The starting design is a 66-residue minibinder that lays its second and third helices against the strands and neighbouring loops of its target, the molybdopterin synthase sulfur carrier subunit from the Bacteroidota/Chlorobiota group. Every structure and binding outcome described here is a computed prediction, and none has been measured.

Target sequence: MATILYFGWARECAGTDTDELWFDEPLSQQDFWAELLRLRPGLLPCQQASRIAVNQRYLAKSEAIEPHSEIAIIPPVAGG

Starting binder sequence: PPFYENLTPEEIRRLFPQVLELLEELAELGELSEDEVETIIIIVREQPRYVGMFARILENHEAEVQ

Co-folded model of the target and the binder:
Amino acid sequence: MATILYFGWARECAGTDTDELWFDEPLSQQDFWAELLRLRPGLLPCQQASRIAVNQRYLAKSEAIEPHSEIAIIPPVAGG
Amino acid sequence: PPFYENLTPEEIRRLFPQVLELLEELAELGELSEDEVETIIIIVREQPRYVGMFARILENHEAEVQ
């Protein structure tokens, strides 16, 4: 189980400060966003612009997201 | 619980200048855009309990750059 932390305006889009996501194997960033958007469709505007940090480390391009992680969604300043 | 969730107000106040310094250093190195710097400043001002988390993120990024 991974813990999702929403920051800035992503909190309003999600309607909550945190979520939990269940997966057993590393997810591609595309698959991660597909799962997150299924849970919280309001995050769609965040997908393209947000950076992701996993366990306090910025996620590199193409890096998969490990299960049992703490995942921070860090959107740009409000731009909508 | 993560270390950053239990910071005292004094620890938060001490860490905020450290975050600003790391942001400036990374921006000068071309590793963060102005938008990314502004984003983190706003987040930490609005949610100061996370200052330790962002300090760690920025420290880790600086270490990876060097």

Binder residues Ile43, Tyr50, Met53 and Phe54 gather around target Phe7, while binder Ile57 rests against target Ala53, Gln56 and Tyr58. Around these contacts, binder Glu36 and Glu64 form salt bridges with target Arg51 and Arg57, respectively. Each mutant is built on and compared with the best design so far, called the template.

The E21R mutant is predicted to bind about as well as the starting design, which remains the template. Position 21 lies in the binder's first helix, and neither glutamate nor arginine makes a lasting contact with the target, which probably explains why reversing the charge matters so little.

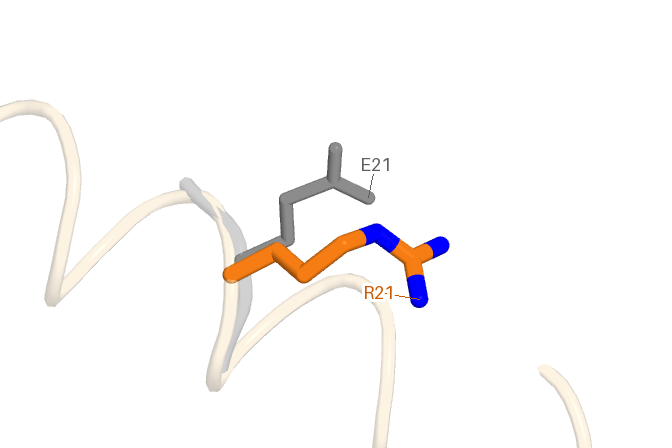
E21R is shown with the old side chain in gray and the new in orange; target residues, blue in close-ups, are too distant to appear here. Throughout, dashed lines are the polar contacts of just the one model drawn; the text follows the consensus of the predictions, so the two can differ.

I43K, in the second helix, is predicted to weaken binding greatly and is discarded. Isoleucine lies against target Phe7. Lysine keeps that contact, reaches target Gly8 and Pro75, and donates a hydrogen bond to the backbone of the latter. Elsewhere, binder Ile42 and Gln47 gain contacts and Met53 loses target Leu5. The added interactions probably cannot repay the cost of drawing a charged group out of water and into a nonpolar patch.

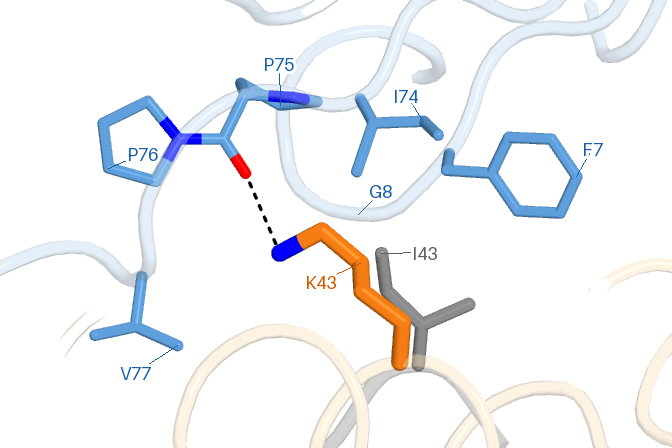
I43K is shown with target Phe7, Gly8 and Ile74 through Val77.

The mutant combining Y50G, F54Y and E64S scores far below the template and cannot be placed reliably on the target. In the template's third helix, Tyr50 and Phe54 meet target Phe7, Phe54 also meets target Ile74, and Glu64 pairs with target Arg57. Removing a ring, adding a hydroxyl to a nonpolar contact and giving up a salt bridge could each do harm, but their effects cannot be separated.

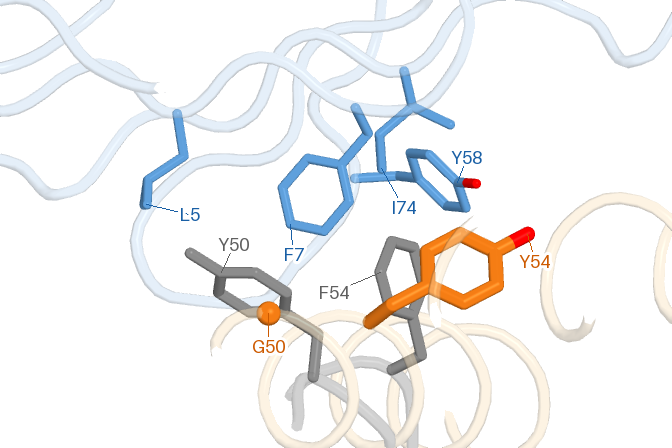
F54Y and Y50G are shown with target Leu5, Phe7, Tyr58 and Ile74.

With L32M, M53R and R56M, predicted binding is sharply reduced, and no dependable bound structure emerges. In the template, loop residue Leu32 only grazes target Arg51 and Tyr58, Met53 covers target Leu5 and Phe7, and Arg56 leans on target Gln56. A charge at the hydrophobic site of binder position 53 is a plausible cause, although the other substitutions may contribute.

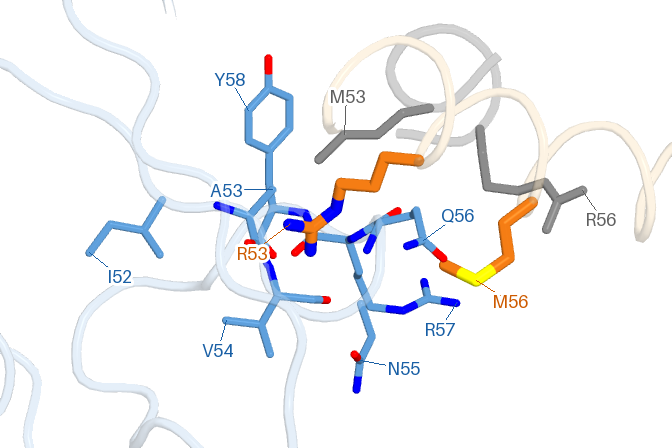
M53R and R56M are overlaid on the template's pose, beside target Ile52 through Tyr58.

A mutant carrying E38M, F54L and L58F is expected to be a much weaker binder, and its position on the target is uncertain. The template's Glu38 touches target Val77, its Phe54 spans target Phe7 and Ile74, and its Leu58 just reaches target Tyr58. Losing a ring at one place on the third helix and adding one a turn later may spoil the fit, though no single substitution can be blamed.

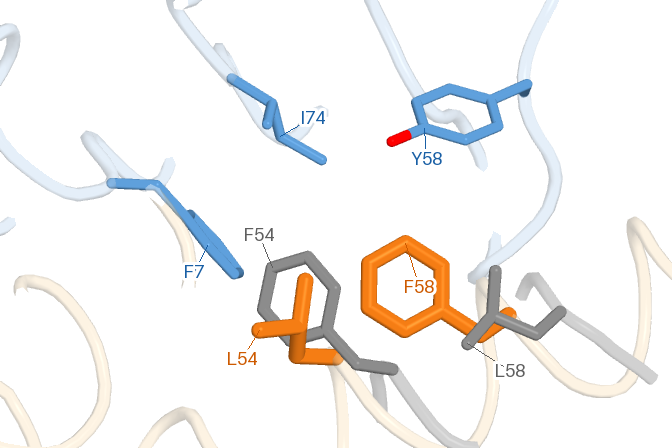
F54L and L58F are shown with target Phe7, Tyr58 and Ile74.

F3K is predicted to strengthen binding, and this mutant becomes the template. Phe3, in the binder's N-terminal loop, has no stable partner on the target, whereas lysine forms a salt bridge with target Glu70. Its neighbours engage as well: binder Pro1 settles against target Leu5 and Thr18, and binder Tyr4 gains a hydrogen bond to target Gln56. Unlike the lysine tried at position 43, this one meets an opposite charge, which may help tether the whole loop.

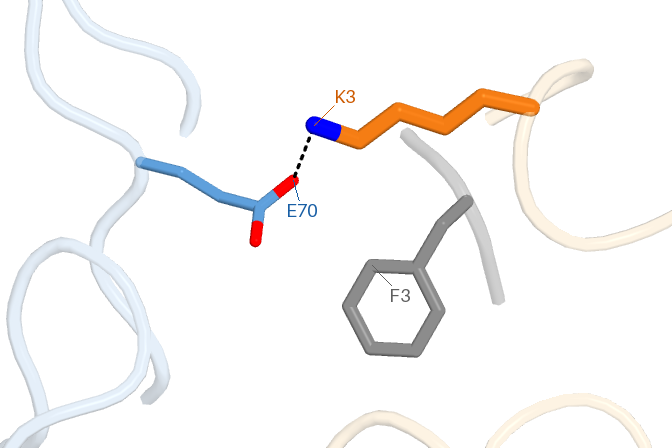
F3K is shown beside target Glu70, with the earlier binder overlaid on the mutant's pose.

Together, F54W, R56L and N60P are predicted to weaken binding severely, leaving no credible bound arrangement. Tryptophan may be too bulky for the space Phe54 fills beside target Phe7 and Ile74, and leucine alters the contact with target Gln56. Binder Asn60 hydrogen bonds to the backbone of that glutamine and touches target Arg57; proline cannot donate such a bond and tends to disrupt helices. Any of these could contribute.

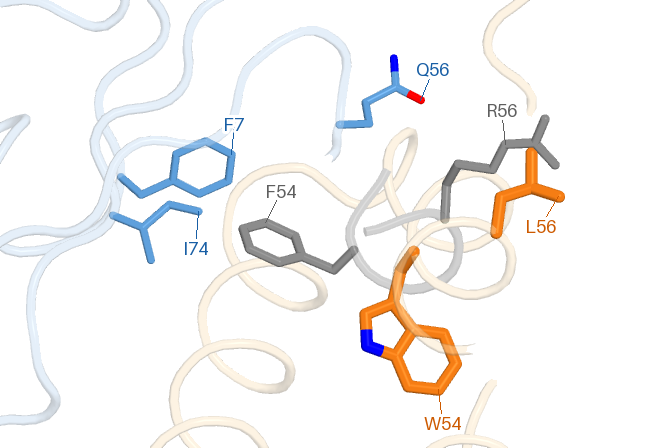
F54W and R56L are shown with target Phe7, Gln56 and Ile74.

M53L leaves predicted binding essentially unchanged, so the template keeps methionine. Leucine preserves the contacts with target Phe7 and Gln56 but no longer reaches target Leu5, and binder Tyr4 loses its hydrogen bond to target Gln56. A shorter hydrophobic side chain seems sufficient here, and neither lost interaction appears essential.

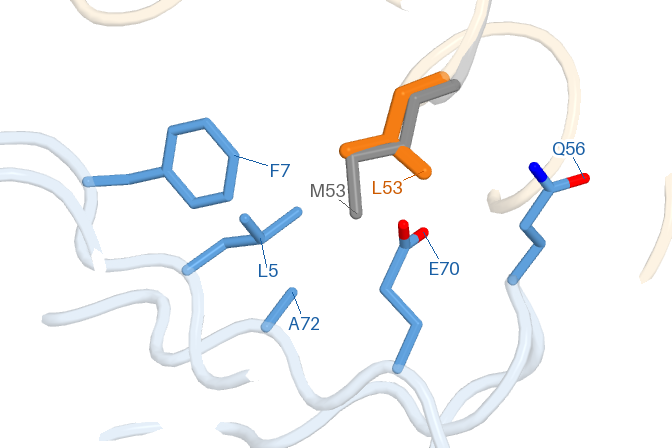
M53L is shown with target Leu5, Phe7, Gln56, Glu70 and Ala72.

The mutant with Y4I, L32E and E38V is predicted to bind far worse. Binder Glu32 gains a salt bridge to target Arg51 and a hydrogen bond to target Tyr58, and Val38 still touches target Val77. The N-terminal loop, however, lets go: Ile4 lacks the tyrosine's hydrogen bonds to target Gln56 and Glu70, and binder Pro1 and Lys3 lose their contacts too. Release of this loop may outweigh the new polar interactions.

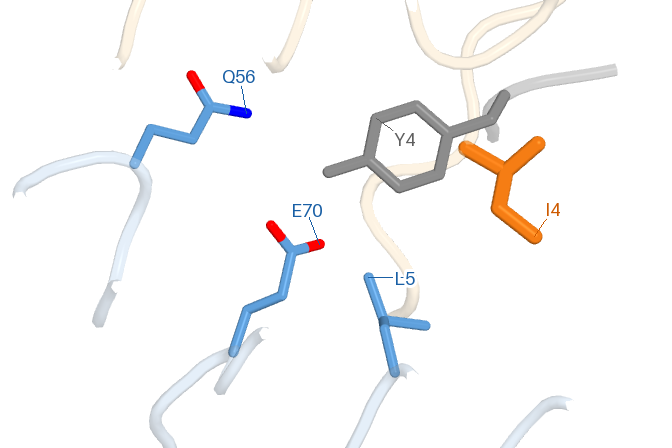
Y4I is shown with target Leu5, Gln56 and Glu70.

Predicted binding is reduced when K3S, R49Y and R56K are made together. Serine gives up the salt bridge to target Glu70, tyrosine loses the arginine's marginal contact with target Asp17, and Lys56 continues to lean on target Gln56. The missing salt bridge is the likeliest explanation given the F3K result, although this mutant does not isolate it.

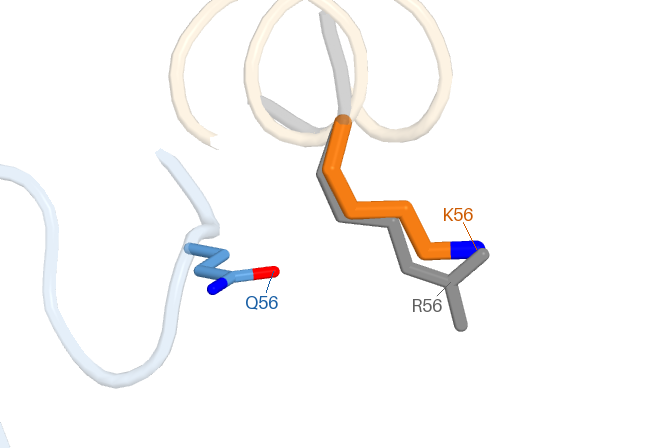
R56K is shown beside target Gln56.

The combination of Y4Q, E38Q and R49E scores far below the template. Binder Gln38 retains the contact with target Val77, but neither Gln4 nor Glu49 holds on to the target. Binder Lys3 again loses its salt bridge, and Pro1 leaves target Leu5. Both a nonpolar and a polar replacement for Tyr4 thus accompany loss of the loop's contacts, suggesting that tyrosine anchors it, though neither is tested alone.

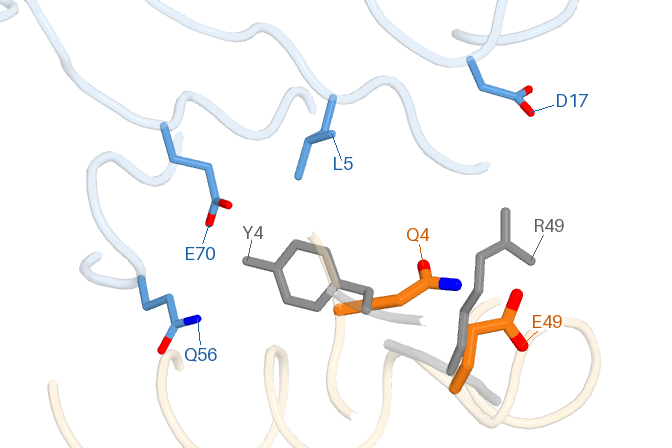
Y4Q and R49E are shown with target Leu5, Asp17, Gln56 and Glu70.

F54N alone is expected to give a much weaker binder, for which no reliable complex is obtained. The small polar amide presumably cannot replace the broad nonpolar face that phenylalanine presents to target Phe7 and Ile74. Because nothing else is substituted, this mutant shows directly that binder position 54 matters to the prediction.

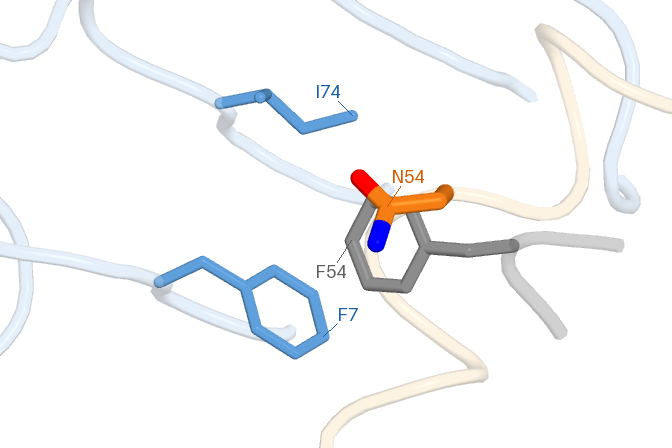
F54N is overlaid on the template's pose, with target Phe7 and Ile74.

The L58I mutant is predicted to bind worse. Binder Leu58 only brushes target Tyr58, and isoleucine makes no persistent contact. So small a difference hardly explains the outcome, although branching next to the backbone may suit the third helix less well.

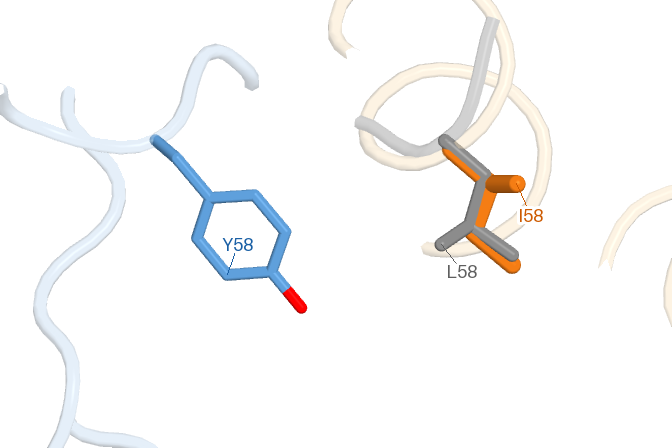
L58I is shown beside target Tyr58.

I43L scores level with the template and is not adopted. Leucine sits against target Phe7 as isoleucine does. Nearby, binder Thr39 gains packing against target Val77, and binder Met53 trades target Leu5 for Ala72. Set beside I43K, this suggests that nonpolar character matters more than exact shape at position 43.

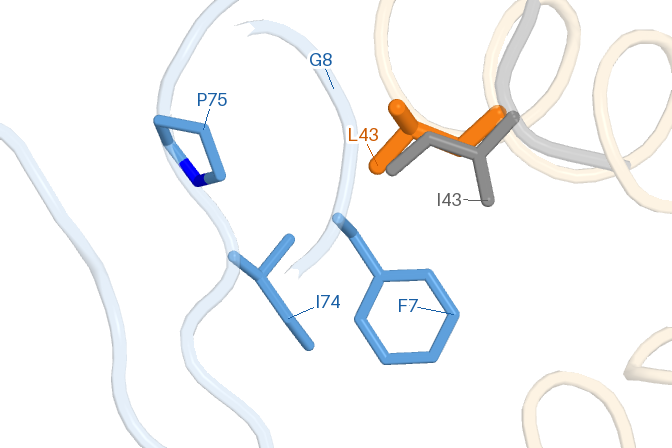
I43L is shown with target Phe7, Gly8, Ile74 and Pro75.

T39W, in the second helix, is predicted to weaken binding. Threonine hydrogen bonds to the backbone of target Val77, whereas tryptophan gives up that bond and spreads across target Pro76, Val77 and Ala78. Binder Gln47 gains a contact with target Phe7, but Glu38 and Met53 lose theirs with target Val77 and Leu5, respectively. The large ring may disturb the seating of the helix against this target loop.

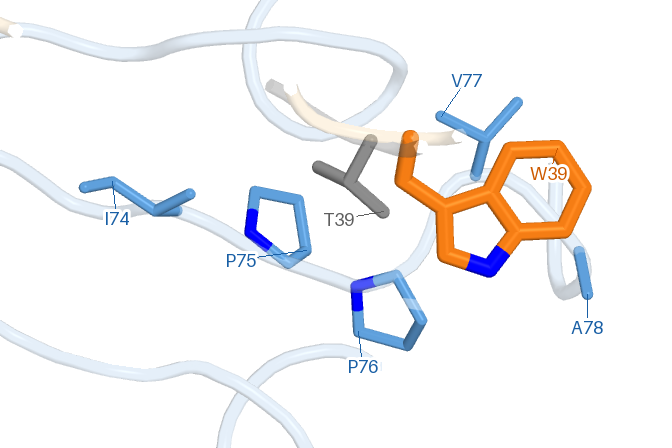
T39W is shown with target Ile74 through Ala78.

With E38D, predicted binding is about the same, and the template stands. The shorter aspartate keeps the negative charge but scarcely reaches target Val77, against which glutamate rests. That side-chain contact therefore seems to contribute little.

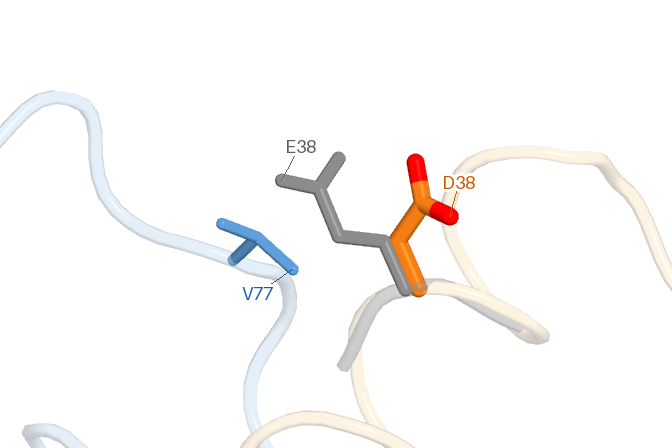
E38D is shown beside target Val77.

The I57V mutant is predicted to bind far worse. Isoleucine, in the third helix, fits against target Ala53, Gln56 and Tyr58. Valine keeps only the tyrosine contact, and the binder sits differently on the target. The side chains differ by a single carbon, so the extra reach of isoleucine appears important for holding the helix in place.

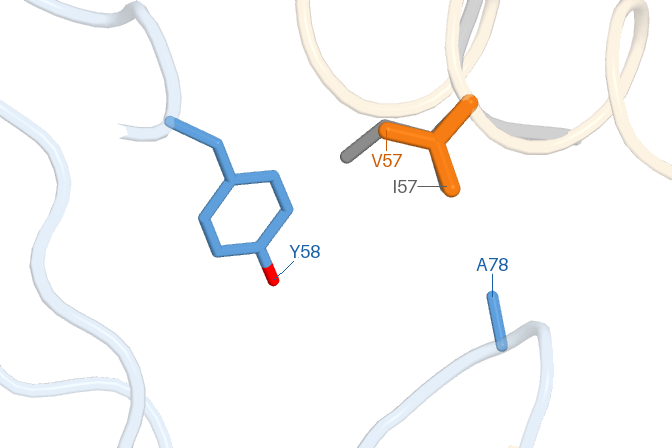
I57V is shown with target Tyr58 and Ala78, the earlier binder being overlaid on the mutant's pose.

With T39G, M53L and E62L, predicted binding is improved, and all three pass into the template. Gly39 loses the threonine's hydrogen bond and only skims target Pro75 through Val77. Leu53 holds target Phe7 and Gln56 without reaching Leu5, and binder position 62 has no lasting contact before or after. Although binder Tyr4 loses its bond to target Gln56, binder Asp35 gains a backbone-to-backbone hydrogen bond with target Val77, the backbone of binder Glu31 bonds to target Arg51, and binder Leu32 closes on target Tyr58. Glycine may make room for this closer fit. Since M53L alone is neutral, the gain probably involves T39G or E62L, but neither is isolated.

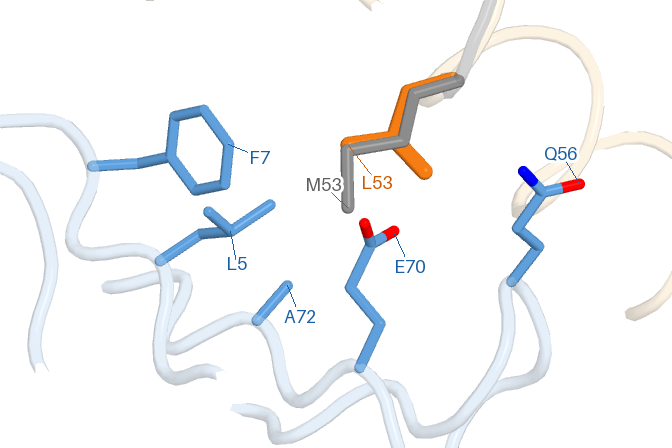
M53L is shown among target Leu5, Phe7, Gln56, Glu70 and Ala72.

The mutant bearing E31N, L53P and F54Y scores far below this new template, and its placement on the target is unresolved. Binder Glu31 meets target Arg51 through its backbone, which asparagine could in principle also do. Proline, however, may distort the third helix where it contacts target Phe7 and Gln56, and tyrosine brings a hydroxyl toward target Phe7 and Ile74. Their separate effects are unknown.

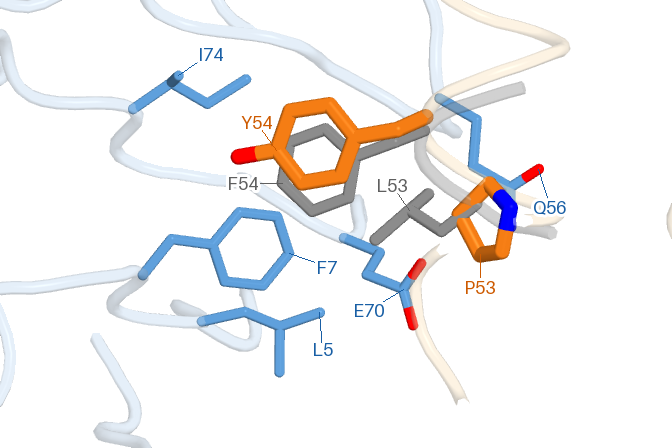
L53P and F54Y are shown with target Leu5, Phe7, Gln56, Glu70 and Ile74.

The best design overall carries F3K, T39G, M53L and E62L. It is predicted to bind far better than the starting design, and its interface is modelled with confidence.

Final binder sequence: PPKYENLTPEEIRRLFPQVLELLEELAELGELSEDEVEGIIIIVREQPRYVGLFARILENHLAEVQ

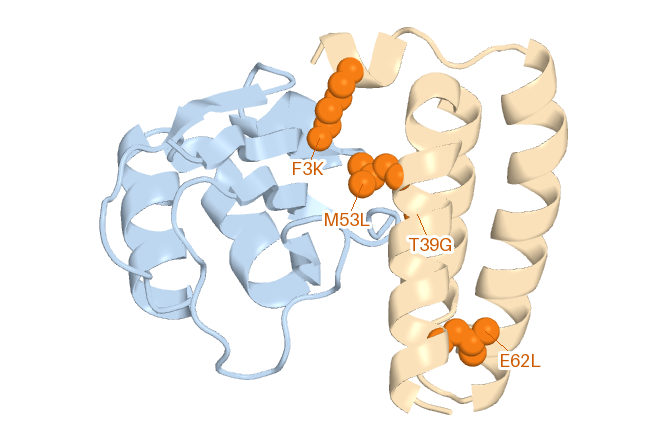
The final complex is shown with the target in pale blue, the binder in pale orange and the side chains that differ from the start as orange spheres.

For this target, the predictions favor a closely fitted hydrophobic centre: binder Phe54 against target Phe7 and Ile74, binder Ile57 against target Ala53, Gln56 and Tyr58, isoleucine or leucine at binder position 43, and methionine or leucine at 53. Binder Leu58 is best retained, as is probably Tyr50. At the edges, they favor binder Lys3 and, on less direct evidence, Tyr4 as partners for target Glu70. They also favor a small residue at binder position 39 beside the target's Pro75 to Val77 loop, with glycine supported only in combination with Leu53 and Leu62.

The predictions disfavor charged or small polar side chains in the hydrophobic patch around target Phe7, shortening of binder Ile57, bulk at binder position 39 and probably proline within the third helix. Added contacts appear useful only when their chemistry suits the site and the central packing and N-terminal loop stay in place.